The target is an archaeal protein containing the ligand-binding domain of an AsnC/Lrp transcription regulator.

Target sequence: MEEMGTIRGYTIREGGVGLTALIRIKVSPGAEIGTFAGEVTGWEGVEILYEVSGEADLIALVHVDDTMALRALLDRMWMAAPTEIASTTTELVLEQY

Starting nanobody, numbered sequentially along the chain: QVQLVESGGGLVQAGGSLRLSCAASGSISSIYMMGWYRQAPGKQRELVAVILSSGGTKYADSVEGRSTISSDNAKNTVYLQLSSLKPEDTAVYYCNAKSRIGWEFSPEDDYWGQGTQVTVSS

Every structure and outcome here comes from a computer prediction, and none has been confirmed by experiment.

Round 1. Would you expect L52S+R100W+E104D to improve, impair or maintain binding? The binder's Leu52, in CDR2, rests on the target's helical Asp75 and Met79. In CDR3, Arg100 forms a salt bridge with target Asp75 near the like-charged Arg71, and Glu104 lies against target Thr89, on a strand.

Result: Likely impairs. Ser52 keeps only Met79, Trp100 trades the salt bridge for packing on target Arg71 and Leu74, and Asp104 just grazes target Thr90. No single change can be blamed, and the starting nanobody remains the working design.

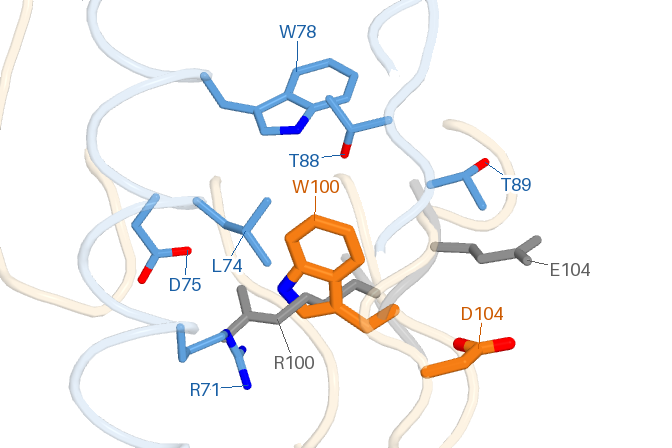
R100W and E104D near target Arg71, Leu74, Asp75 and Thr89, with old side chains gray, new ones orange and target residues blue. The close-ups each come from a single predicted structure, whose polar contacts are dashed; a bond that most other predictions lack is treated as absent in the text.

Round 2. Should E104D alone, shortening the acid that lies against target Thr89, bind worse than the working design?

Result: Yes, it is predicted to bind worse and is dropped. Asp104 still meets Thr89 and adds a hydrogen bond to the target's Thr90 backbone. Around target Met79, the binder's Met33 loses contact while Val50 and Lys58 gain it. These mixed shifts do not explain the decline.

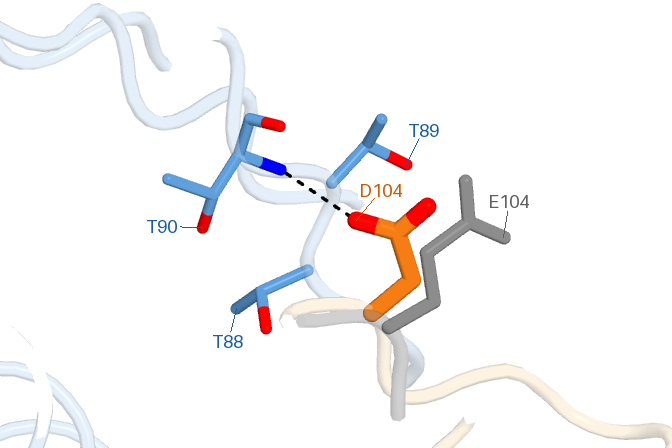
E104D beside target Thr88, Thr89 and Thr90.

Round 3. Is Y32F+R100W+W103F affinity-enhancing, affinity-reducing or affinity-neutral in the model? The binder's Tyr32, in CDR1, leans on target Trp78, and Arg100 pairs with target Asp75. Its Trp103, in CDR3, covers the target's helical Thr67, Leu70, Arg71 and Leu74.

Result: Predicted to be strongly affinity-enhancing, and this becomes the working design. Phe32 stays on Trp78. Trp100 spans target Arg71, Leu74 and Trp78 and hydrogen-bonds to Asp75. Phe103 keeps the old contacts and reaches target Thr90, adding a hydrogen bond through its own backbone, while the backbone of binder Gly102 bonds to Arg71. CDR3 may now sit better between helix and strand, but the credit belongs to the changes as a group.

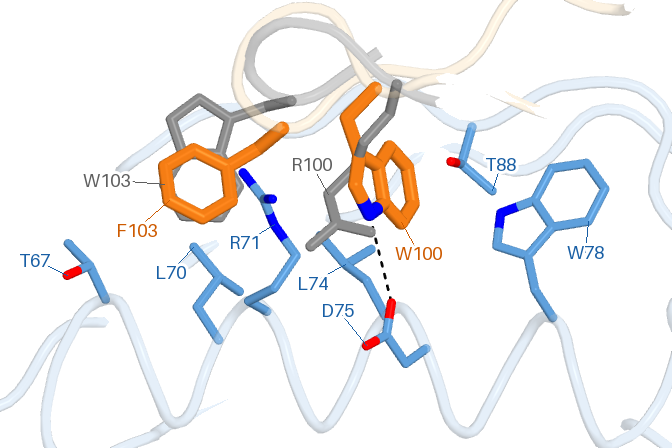
W103F and R100W against target Thr67, Leu70, Arg71, Leu74, Asp75 and Trp78.

Round 4. Does G56S favour binding or disfavour it? The binder's Gly56, in CDR2, only brushes target Met79.

Result: Neither, the model suggests. Ser56 is just as marginal to Met79, so its hydroxyl probably has little to do. Glycine stays.

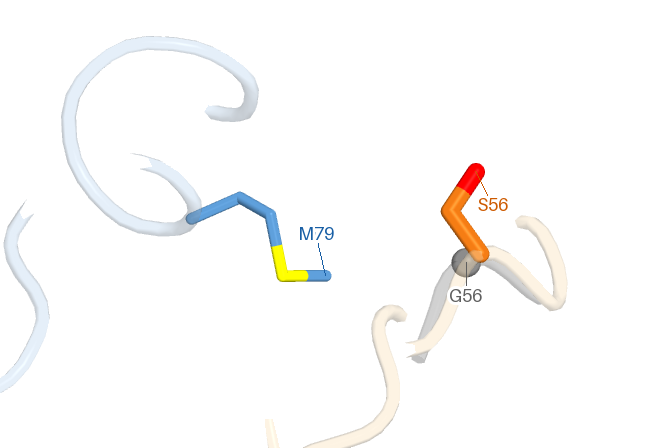
G56S near target Met79.

Round 5. Is E104L a gain, a loss or a wash? It puts a hydrophobic side chain in place of the binder's acid beside target Thr89.

Result: A large predicted loss, so Glu104 stays. The pose shifts, and Leu104 lands on target Leu70, Arg71 and Leu74. The binder's Trp100 lets go of target Asp75 and Trp78, and Gly102 loses its bond to Arg71. New hydrogen bonds from binder Glu108 to target Thr88 do not compensate. Leucine may be drawn to the helix's hydrophobic surface, pulling the loop out of place.

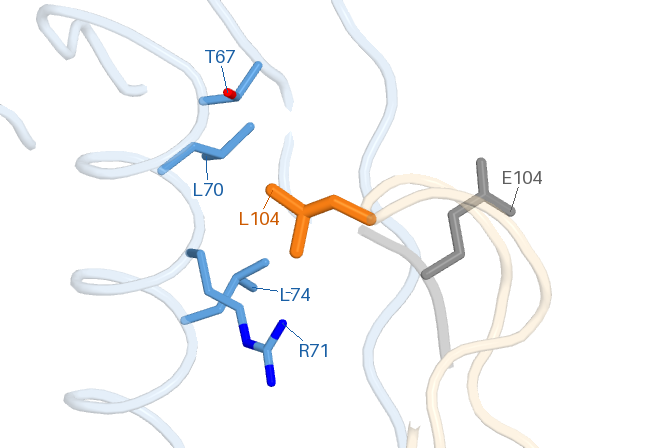
E104L with target Thr67, Leu70, Arg71 and Leu74, the old binder laid onto the new pose.

Round 6. Does M33L weaken or strengthen binding? The binder's Met33, in CDR1, nestles against target Trp78 and the loop residue Pro82.

Result: Neither; predicted binding holds steady. Leu33 touches target Trp78, Met79 and Pro82 only lightly, so close packing here seems dispensable with an aliphatic side chain of similar size. Methionine is retained.

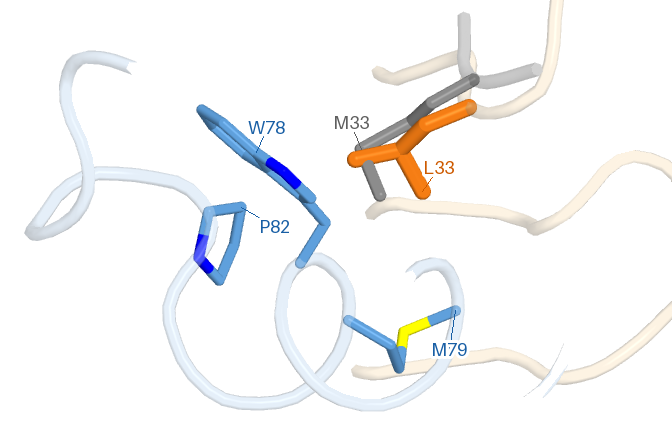
M33L beside target Trp78, Met79 and Pro82.

Round 7. Would you estimate that K58S improves, impairs or maintains binding? The binder's Lys58, in CDR2, runs along target Met79 and Pro82 and hydrogen-bonds to the backbone of Ala80, where the helix ends.

Result: Likely impairs, and severely, so Lys58 stays. Ser58 hardly reaches Met79, and binder Trp100 also loses its bond to target Asp75. Backbone carbonyls at the end of a helix welcome a positively charged donor, and serine is probably too short to supply either that bond or lysine's packing.

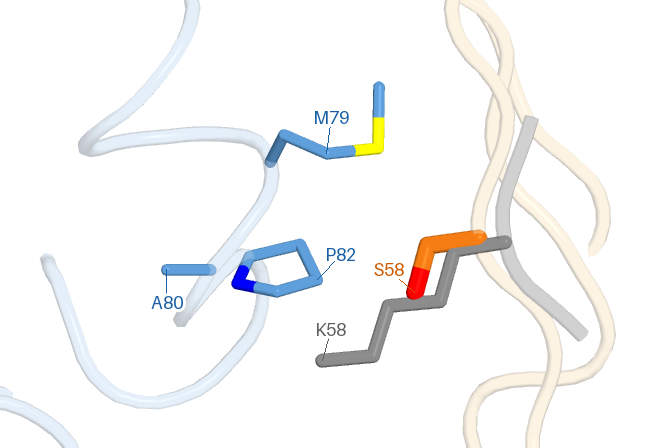
K58S near target Met79, Ala80 and Pro82.

Round 8. Should F103D bind worse than the working design? The binder's Phe103 covers target Thr67, Leu70, Arg71, Leu74 and Thr90, with its backbone bonded to Thr90.

Result: Yes, the prediction is worse, and Phe103 stays. Asp103 retains only a faint contact with Thr90, and binder Trp100 loses its bond to target Asp75. Even with Arg71 nearby, a small acid seems a poor substitute for a ring over these leucines.

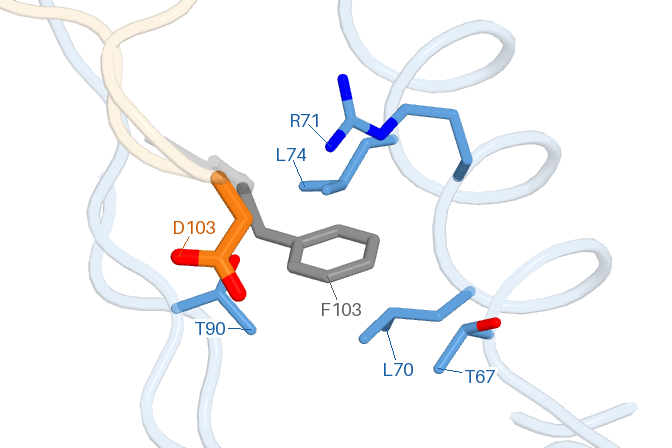
F103D facing target Thr67, Leu70, Arg71, Leu74 and Thr90.

Round 9. How would you categorise W100F: affinity-enhancing, affinity-reducing or affinity-neutral? The binder's Trp100 lies across target Arg71, Leu74 and Trp78 and hydrogen-bonds to Asp75.

Result: Affinity-neutral, as computed. Phe100 keeps the packing but cannot make the hydrogen bond, which suggests that this bond is not essential. Tryptophan remains in the working design.

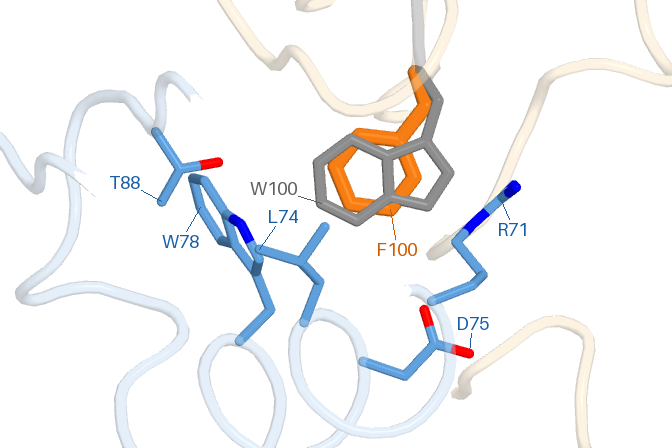
W100F against target Arg71, Leu74, Asp75 and Trp78.

Round 10. Does M33F favour binding or disfavour it? It places a ring where the binder's Met33 meets target Trp78 and Pro82.

Result: The prediction strongly disfavours it, and Met33 stays. Phe33 touches the same residues, but binder Val50 loses its contact with Pro82. Since leucine was tolerated, the bulky, rigid ring may crowd this spot, although the contacts say little about why the drop is so large.

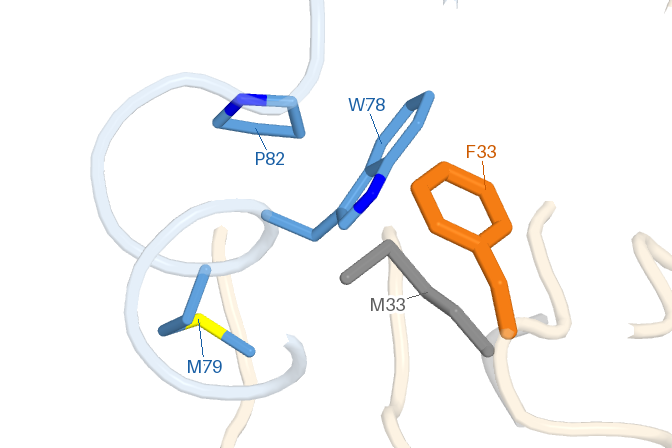
M33F beside target Trp78, Met79 and Pro82.

Round 11. Gain, loss or wash for K98I? The binder's Lys98, near the base of CDR3, lies against target Trp78.

Result: A heavy predicted loss, so Lys98 stays. The model can no longer place the binder reliably, leaving no new contacts to interpret. Lysine's long, flexible chain and positive charge can suit an aromatic ring, and branched isoleucine may forfeit that fit or disturb the loop.

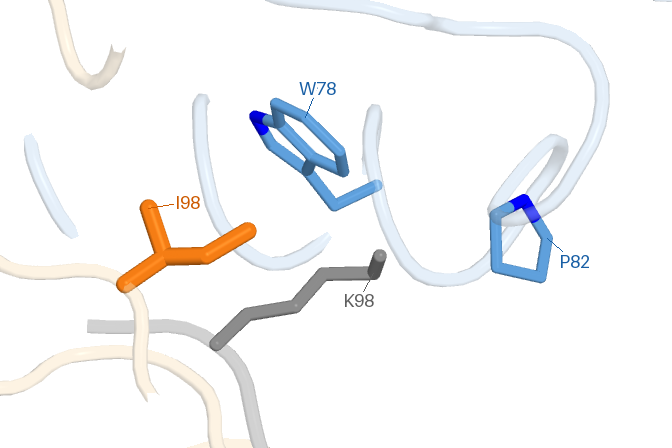
K98I near target Trp78 and Pro82.

Round 12. Does I101T weaken or strengthen binding? The binder's Ile101 sits in CDR3 without any consistent contact with the target.

Result: It strengthens predicted binding and joins the working design. Thr101 makes no consistent contact either, so the interface offers no explanation. A smaller, polar residue might suit an exposed position or help the loop hold its shape.

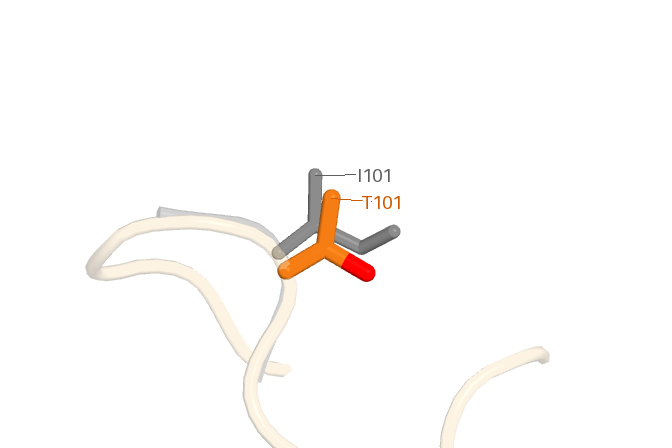
I101T, with no target residue close enough to be drawn.

Round 13. Is F105D likely to improve, impair or maintain binding? The binder's Phe105, in CDR3, packs against target Trp78 and Ala86 and makes a backbone-to-backbone hydrogen bond with the strand at Thr88.

Result: Likely impairs, by a wide margin, and Phe105 stays. Asp105 merely skims target Thr89. The damage spreads: binder Trp100 leaves target Trp78, and Phe103 loses target Leu74 and its bond to Thr90. The ring at 105 probably helps anchor the whole loop.

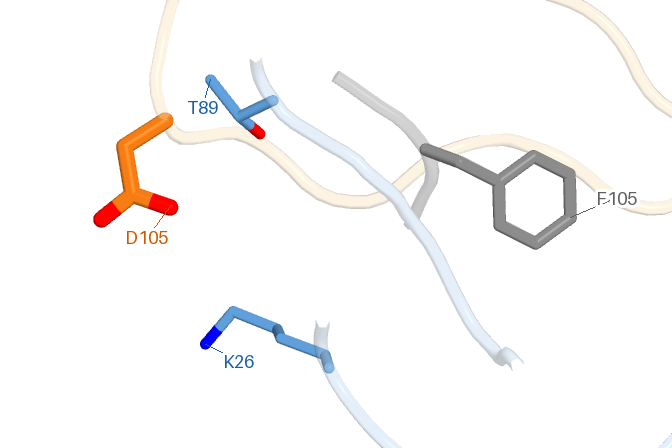
F105D with target Lys26 and Thr89, the old binder laid onto the new pose.

Round 14. Should F105T bind worse than the working design? It puts a small, strand-friendly residue in place of the same ring on target Trp78 and Ala86.

Result: Yes, far worse in the model, so it is discarded. Thr105 still touches Trp78, keeps the backbone pairing with target Thr88 and adds a side-chain bond to that backbone, but loses Ala86. Hydrogen bonds apparently cannot replace the ring's hydrophobic bulk.

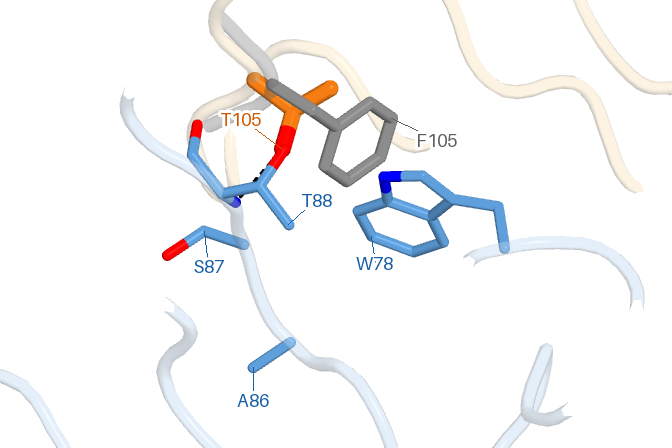
F105T beside target Trp78, Ala86, Ser87 and Thr88.

Round 15. Is K58L affinity-enhancing, affinity-reducing or affinity-neutral? Leucine replaces the binder's lysine that lines target Met79 and Pro82 and bonds to the Ala80 backbone.

Result: Sharply affinity-reducing by prediction, with no trustworthy bound arrangement, and Lys58 stays. Serine offered polarity without length, and leucine offers a hydrophobic surface without a donor. The position probably needs both reach and a donor at the tip.

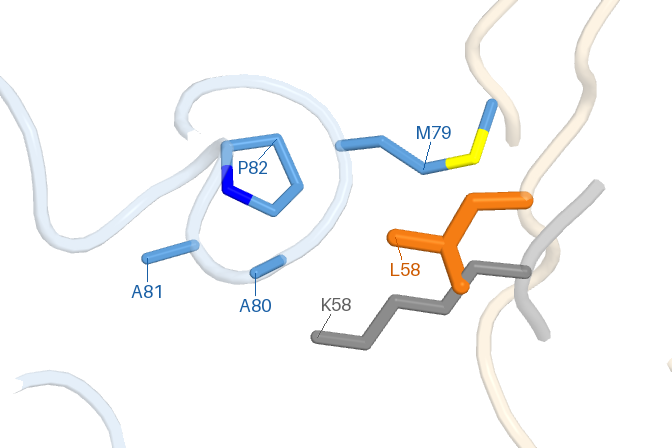
K58L near target Met79, Ala80, Ala81 and Pro82.

Round 16. Does T57S+K58N+W100Q favour binding or disfavour it? The binder's Thr57, in CDR2, grazes target Met79, and Lys58 holds Met79, Ala80 and Pro82. Its Trp100 engages target Arg71, Leu74, Asp75 and Trp78.

Result: Disfavours it, according to the model, and none of the changes is kept. Ser57 still grazes Met79, Asn58 retains only Met79, and Gln100 makes just a hydrogen bond to Arg71. Binder Ser54 gains a bond to Asp75. Shortening residue 58 could account for the decline, as earlier rounds suggest, but the effects cannot be separated.

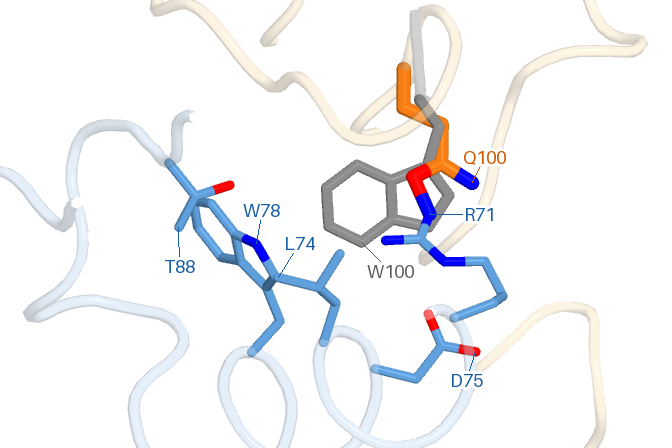
W100Q near target Arg71, Leu74, Asp75 and Trp78.

Round 17. On the present working design, is E104D a gain, a loss or a wash? The binder's Glu104 now packs against target Thr89 and hydrogen-bonds to both Thr89 and the Thr90 backbone.

Result: A predicted gain, and it is carried forward. Asp104 keeps the packing and the Thr90 bond while giving up the bond to Thr89, so the contacts do not explain the improvement. The same change hurt in round 2. Perhaps the shorter acid fits only with the changes adopted since then.

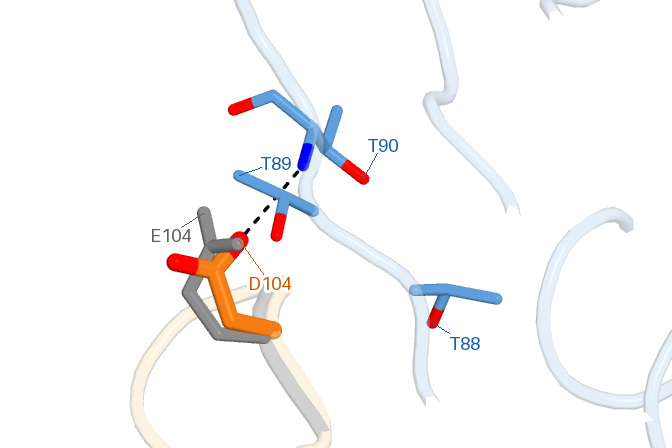
E104D beside target Thr88, Thr89 and Thr90.

Round 18. Does W100R weaken or strengthen binding? It restores the starting residue where the binder's Trp100 covers target Arg71, Leu74 and Trp78 and bonds to Asp75.

Result: Neither; the prediction is steady, and Trp100 stays. Arg100 regains the salt bridge with Asp75, again close to the like-charged Arg71, and binder Lys58 adds a bond to the target's Met79 backbone. Charge pairing and aromatic packing seem comparable here, which cautions against crediting R100W for the gain in round 3.

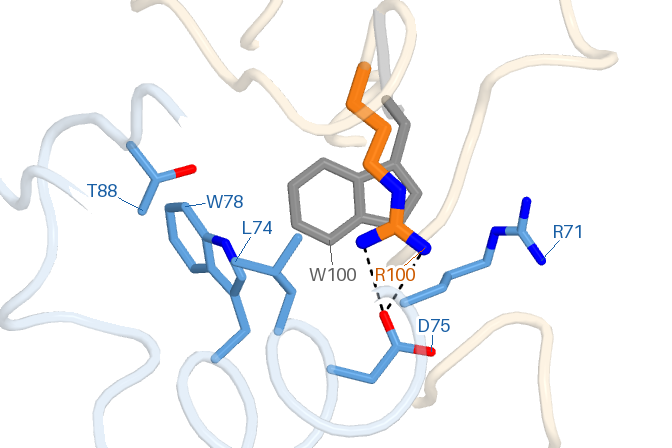
W100R near target Arg71, Leu74, Asp75 and Trp78.

The best design overall carries Y32F+R100W+I101T+W103F+E104D. It is predicted to bind far better than the starting nanobody, and its interface is modelled with confidence.

Final sequence: QVQLVESGGGLVQAGGSLRLSCAASGSISSIFMMGWYRQAPGKQRELVAVILSSGGTKYADSVEGRSTISSDNAKNTVYLQLSSLKPEDTAVYYCNAKSWTGFDFSPEDDYWGQGTQVTVSS

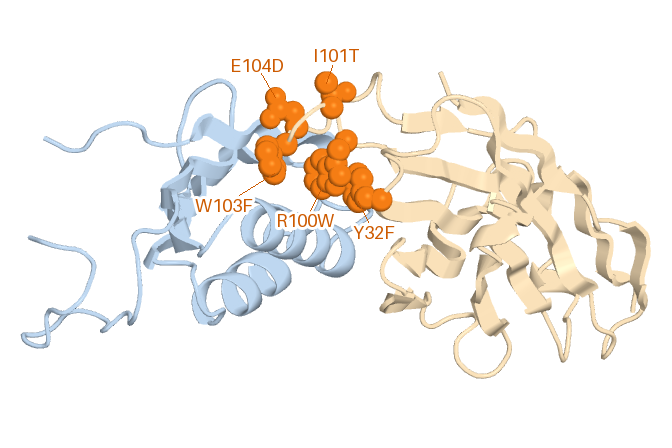
The whole final complex, with the target pale blue, the binder pale orange and the side chains that differ from the start as orange spheres.

The predictions favour a binder that covers the target's helical face from Thr67 to Met79 while bonding to the strand backbone at Thr88 and Thr90. In CDR3, that means phenylalanine at 103 over target Leu70 and Leu74, and phenylalanine at 105 against target Trp78. Between them, binder position 104 prefers an acid, with the better length depending on the rest of the design. Position 100 accepts either an aromatic ring or an arginine paired with target Asp75, and position 101 does better with threonine than isoleucine despite making no consistent contact.

The predictions also favour keeping the binder's Lys58, which reaches the target's Ala80 backbone, and Lys98, which lies on target Trp78. Binder position 33 suits methionine or leucine, while 56 takes glycine or serine equally well. They argue against phenylalanine at 33, short or purely hydrophobic residues at 58, isoleucine at 98, leucine at 104, and small polar or acidic replacements for the rings at 103 and 105.